Editing a nanobody against ribosomal protein L7ae

A phenylalanine supplies the only aromatic ring in a mostly helical site on the target, 50S ribosomal protein L7ae. It shares that surface with methionines, glycines and polar residues, many of them positively charged.

The target sequence: MSSSGNSSPSKNSFLPPKSRRRMRMTNKALSNLGMAMRAGKVITGDETVLKAVRQGKARLVLVAADASDNTKKKYRDKCSSYGVPLAEAFTRDSLGQALGKEERVIVAITDSGFANMIRGQLSQNTEVEYID

The starting nanobody: QVQLQESGGGLVQAGGSLRLSCAASGSTFSKYYMGWYRQAPGKLRELVAAITSSGTTAYADSVKGRFTISRDNAKNTVYLQMNSLKAEDTAVYYCNADRFRGGRFHEYWGQGTQVTVSS

That phenylalanine is target F114. Numbering runs sequentially along each chain rather than by an antibody scheme, and every edit is to the binder. All structures here, and all gains, losses and ties, are computed rather than measured.

1. R104->W replaces an arginine in CDR3 of the starting design, which has no reliably modelled position on the target. Is it expected to enhance or reduce affinity? It is expected to reduce it. The variant cannot be placed reliably either, so no contacts explain the loss.

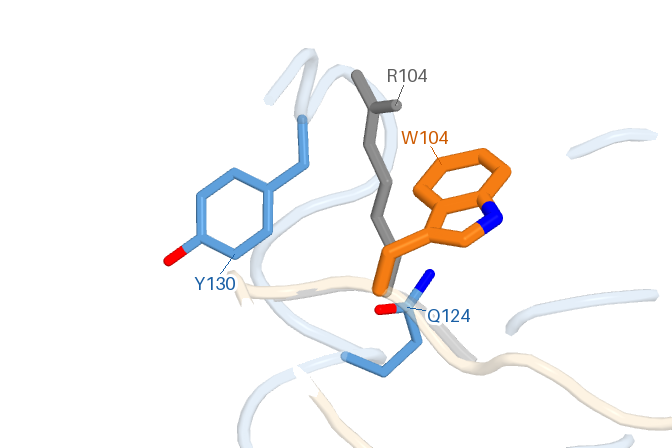
R104->W is shown near target Q124 and Y130, with the old binder laid onto the new pose, the old side chain gray, the new one orange and target residues blue. In every panel, a dashed line is a polar contact in that particular model; the text goes by what most predictions agree on, which may be fewer bonds.

2. D98->T removes a negative charge from CDR3, at a residue with no established partners. Is this variant worth synthesizing for tighter binding? No, it is predicted to bind worse. Its placement remains uncertain, leaving the cause unknown, and the starting design stays.

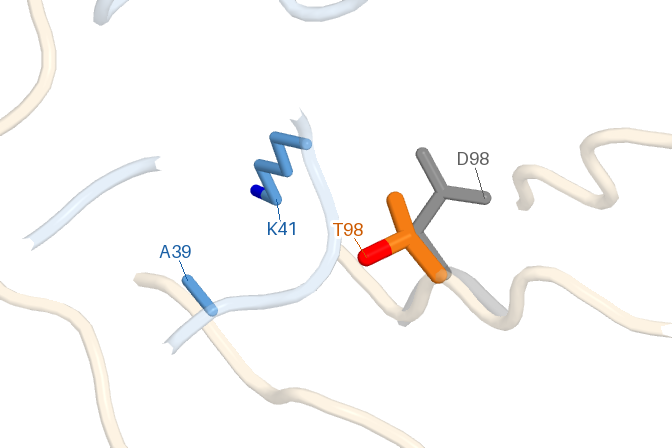
D98->T is shown near target A39 and K41, with the old binder laid onto the new pose.

3. Y33->F/D98->E removes a hydroxyl in CDR1 and lengthens the CDR3 acid, neither old residue having dependable contacts. Is the variant a stronger or weaker binder than the start? It is predicted to be far stronger, and both edits carry forward. Binder F33 rests against target N32, G113, F114 and M117. Binder E98 forms a salt bridge with target K28, lies against M117 and hydrogen-bonds to Q121. The plain ring probably suits this largely nonpolar patch, and the longer acid may reach its partners more easily, but neither edit can take the credit alone.

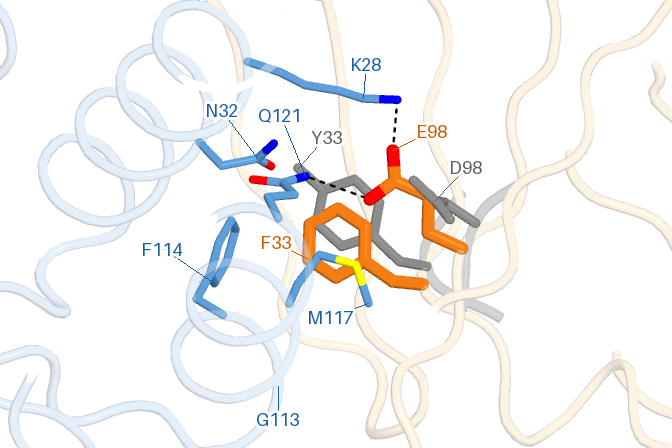
Y33->F/D98->E is shown with target K28, N32, G113, F114, M117 and Q121.

4. A58->I enlarges a CDR2 alanine that sits against target M35 and F114. What does it do to affinity? It lowers predicted affinity sharply and is dropped. The binder no longer settles into a clear position, which suggests that the branched side chain crowds a snug contact.

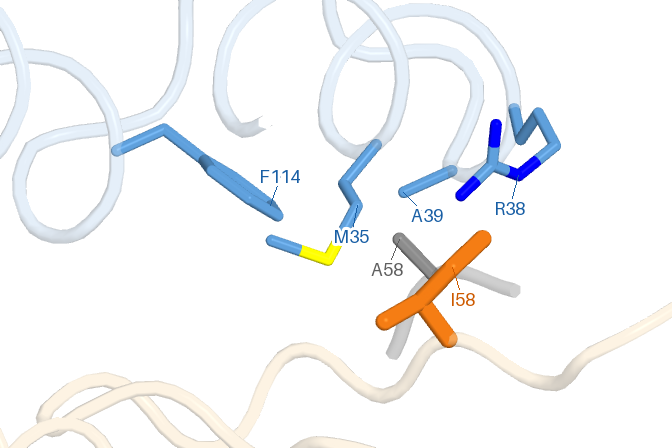
A58->I is shown with target M35, R38, A39 and F114.

5. F100->L replaces a CDR3 residue that covers target N116, R119, G120 and S123 and makes a backbone hydrogen bond to N116. Is it expected to enhance or reduce affinity? It is expected to reduce it, so phenylalanine stays. The binder shifts, and leucine touches only target G120. A broad, flat ring probably covers the helix around this glycine better.

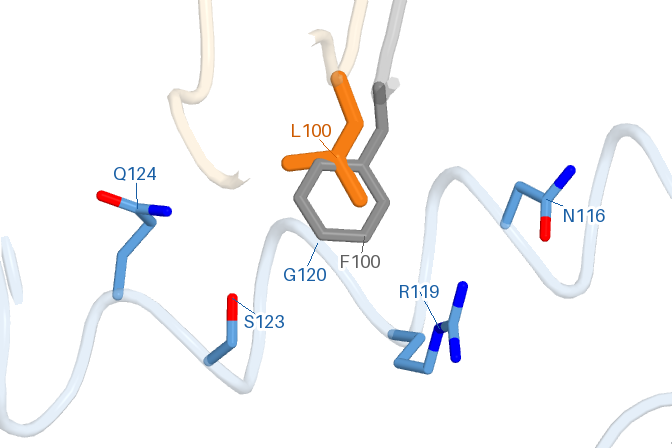
F100->L is shown with target N116, R119, G120, S123 and Q124.

6. F33->V shrinks the residue lying on target N32, G113, F114 and M117. Is this variant worth making for tighter binding? No, it is predicted to bind much worse. No dependable binding geometry remains. Valine, which branches close to the backbone, may be the wrong shape for this spot despite being nonpolar.

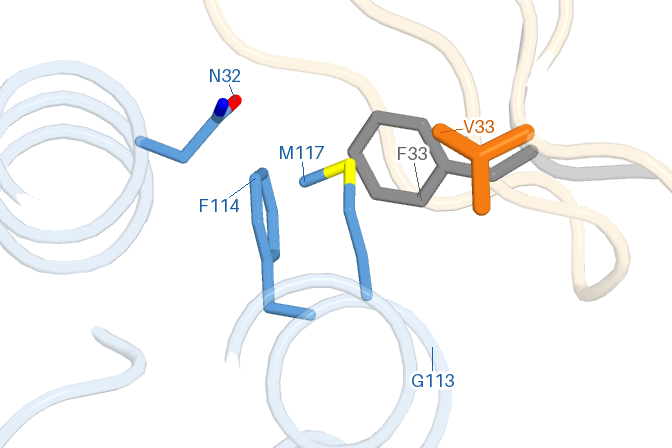
F33->V is shown with target N32, G113, F114 and M117.

7. E107->Q neutralizes a CDR3 glutamate that forms a salt bridge with target K28. Is the variant stronger or weaker than the best design so far? It is computed to be far weaker and is set aside. The binder's placement becomes uncertain. Because glutamine is nearly the same size, the lost charge is the likely cause.

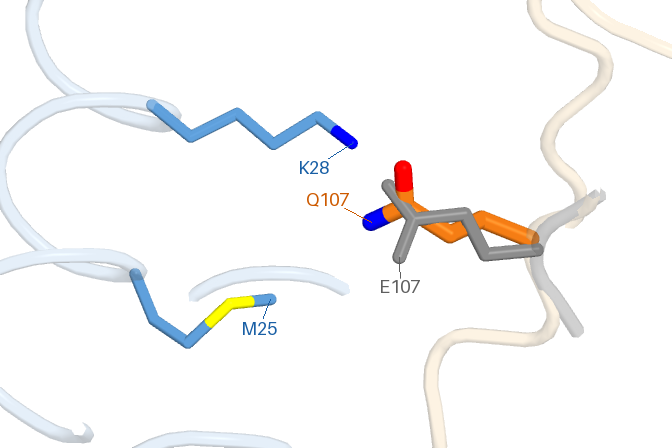
E107->Q is shown near target M25 and K28, with the variant laid onto the earlier design's pose.

8. F105->Y adds a hydroxyl to a CDR3 ring touching target M25, G120 and Q121. What happens to affinity? Predicted affinity rises, and this becomes the best design so far. The binder shifts, with tyrosine keeping those contacts and adding target Q124. Its polar tip plausibly suits the glutamines, although no hydrogen bond from it is modelled.

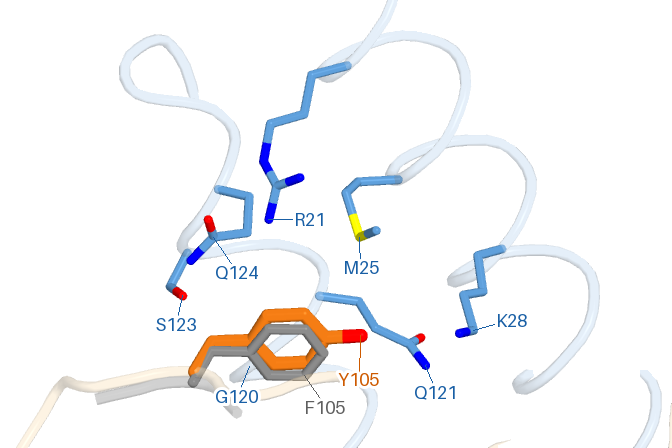
F105->Y is shown with target residues including M25, G120, Q121 and Q124.

9. F33->R/Y59->S replaces the ring on the target F114 patch and a CDR2 tyrosine that grazes target M35 and R38. Should the pair enhance or reduce affinity? It is expected to reduce it greatly, and neither edit is kept. The model finds no convincing placement. An arginine may be unwelcome on a nonpolar patch near target K28, but the serine could also contribute.

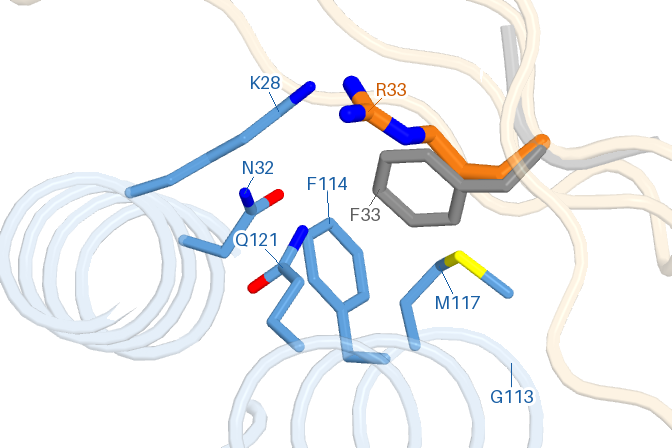
F33->R is shown near target K28, N32, F114 and M117, with the variant laid onto the earlier design's pose.

10. F33->Y/F100->L alters the ring beside target F114 and the ring spanning target N116, R119, G120 and S123. Does this variant merit synthesis for tighter binding? No, its predicted binding is worse. Binder Y33 hydrogen-bonds to target N32 and keeps F114 and M117, while binder L100 loses target S123 and the backbone bond to N116. Elsewhere the binder gains contacts with target N32 and R38 and loses packing on D111. Leucine was unfavorable alone in step 5 and may explain the decline, leaving tyrosine's effect unclear.

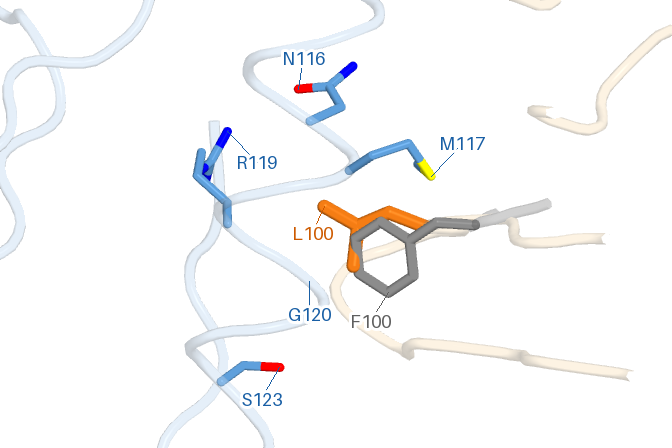
F100->L is shown with target N116, M117, R119, G120 and S123.

11. F33->I/Y59->I replaces one ring that contacts target N32, G113, F114 and M117, and another that brushes target M35 and R38. Is the variant stronger or weaker than the best design so far? It is modelled as far weaker and is discarded. Binder I33 keeps only target F114 and M117, and binder I59 just reaches target R38. The binder moves, and its T52, T56 and A58 lose their packing on target G113, D111 and F114, respectively. New contacts with target K41 and N32 apparently do not compensate.

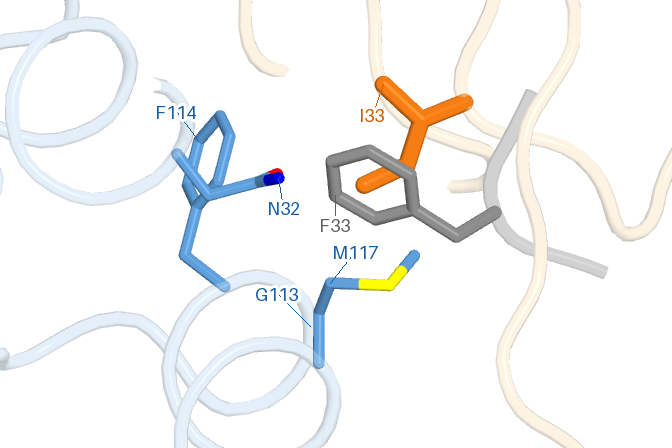
F33->I is shown with target N32, G113, F114 and M117.

12. T56->Y/A58->Y changes a CDR2 threonine hydrogen-bonded to target D111 and the alanine against target M35 and F114. What does the pair do to affinity? It lowers predicted affinity steeply and is not kept. Binder Y56 lies on target A39, while binder Y58 touches target M35 and hydrogen-bonds to R38. In the shifted pose, the contact of binder F33 with target N32 is lost, as is the backbone bond of binder F100. The added bulk probably displaces the binder, in keeping with step 4.

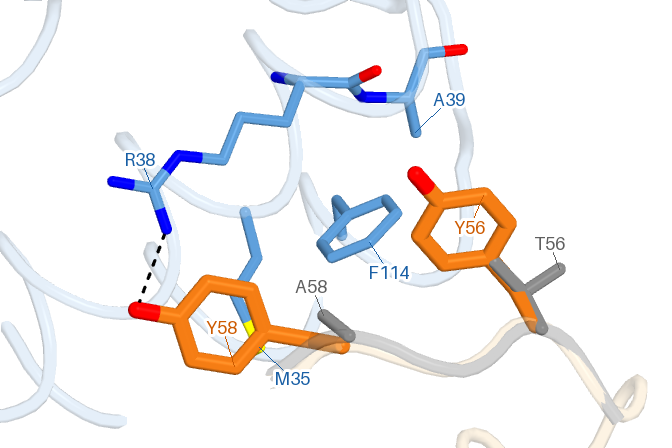
T56->Y/A58->Y is shown near target M35, R38, A39 and F114, with the old binder laid onto the new pose.

13. F33->D substitutes a small acid for the ring on target N32, G113, F114 and M117. Is it expected to enhance or reduce affinity? It is expected to do neither, and phenylalanine stays. Aspartate touches only target M117, and the binder repositions so that its L44 meets target R24, M25 and T26. This new packing may offset the losses, which include a salt bridge from binder E107 to target R24. A ring here is therefore not indispensable in the predictions.

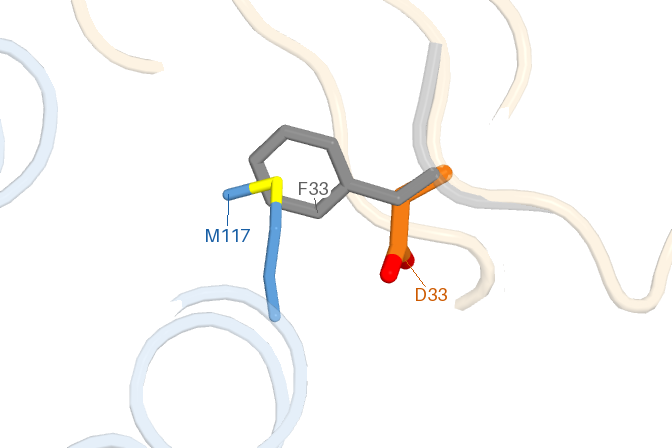
F33->D is shown near target M117, with the old binder laid onto the new pose.

14. N96->W/E98->M replaces a CDR3 asparagine hydrogen-bonded to target K28 and the glutamate that engages target K28, M117 and Q121. Is this variant worth synthesizing for tighter binding? No, it is predicted to bind far worse. Both new side chains lean on target M117, their predecessors' polar bonds vanish, and the shifted binder loses contacts with target D111, N116 and M25. Extra nonpolar surface seems a poor substitute for partnering the lysine.

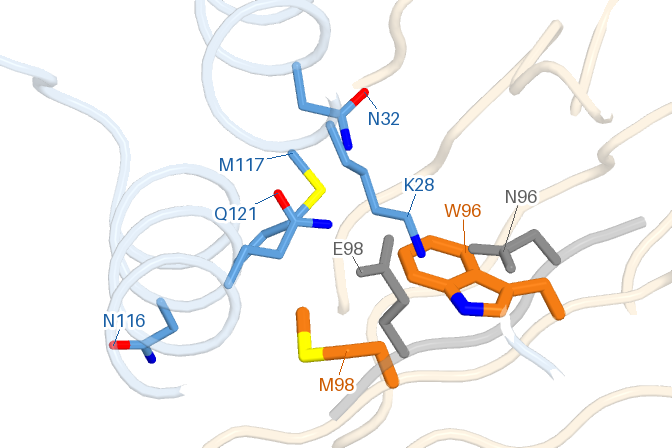
N96->W/E98->M is shown with target K28, N32, N116, M117 and Q121.

15. Y59->D/R99->Y changes a tyrosine that skims target M35 and R38 and a CDR3 arginine that hardly meets target M117. Is the variant stronger or weaker than the best design so far? Neither: it is predicted to be about on par and is not adopted. Binder D59 makes a salt bridge and a backbone hydrogen bond with target R38, while binder Y99 remains peripheral. The pose shifts, adding some packing but separating binder A58 from target F114, so gains and losses may cancel.

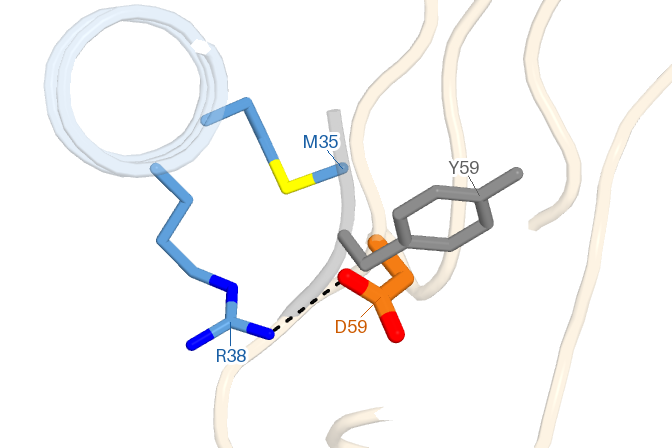
Y59->D is shown near target M35 and R38, with the old binder laid onto the new pose.

The best design overall comes from step 8 and carries Y33->F/D98->E/F105->Y. It has a confidently modelled interface and is predicted to bind far better than the start.

Its sequence: QVQLQESGGGLVQAGGSLRLSCAASGSTFSKYFMGWYRQAPGKLRELVAAITSSGTTAYADSVKGRFTISRDNAKNTVYLQMNSLKAEDTAVYYCNAERFRGGRYHEYWGQGTQVTVSS

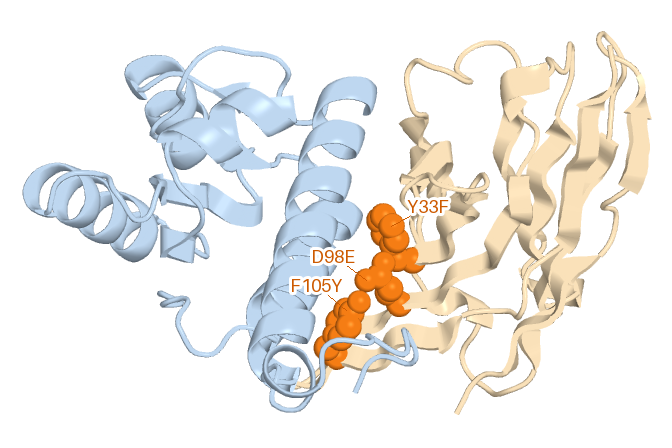
The whole final complex is shown with the target pale blue, the binder pale orange and the side chains that differ from the start as orange spheres.

The predictions favor a binder that covers the patch around target F114 and M117 and meets the surrounding positive charges with acids. Phenylalanine at binder position 33 suits that patch, although aspartate ties with it in a shifted pose. Aromatic rings at binder positions 100 and 105, phenylalanine and tyrosine respectively, cover the helix around target G120. Binder N96, E98 and E107 give target K28 polar and acidic partners, with E107 also reaching target R24 and binder D61 pairing with target R38. In CDR2, small residues are favored: binder T56 by target D111, and binder A58 against target M35 and F114.

The predictions argue against bulk at binder position 58, valine at 33, leucine at 100 and removing the partners of target K28. Isoleucine and arginine at binder position 33 are also suspect, though each appears only alongside another edit.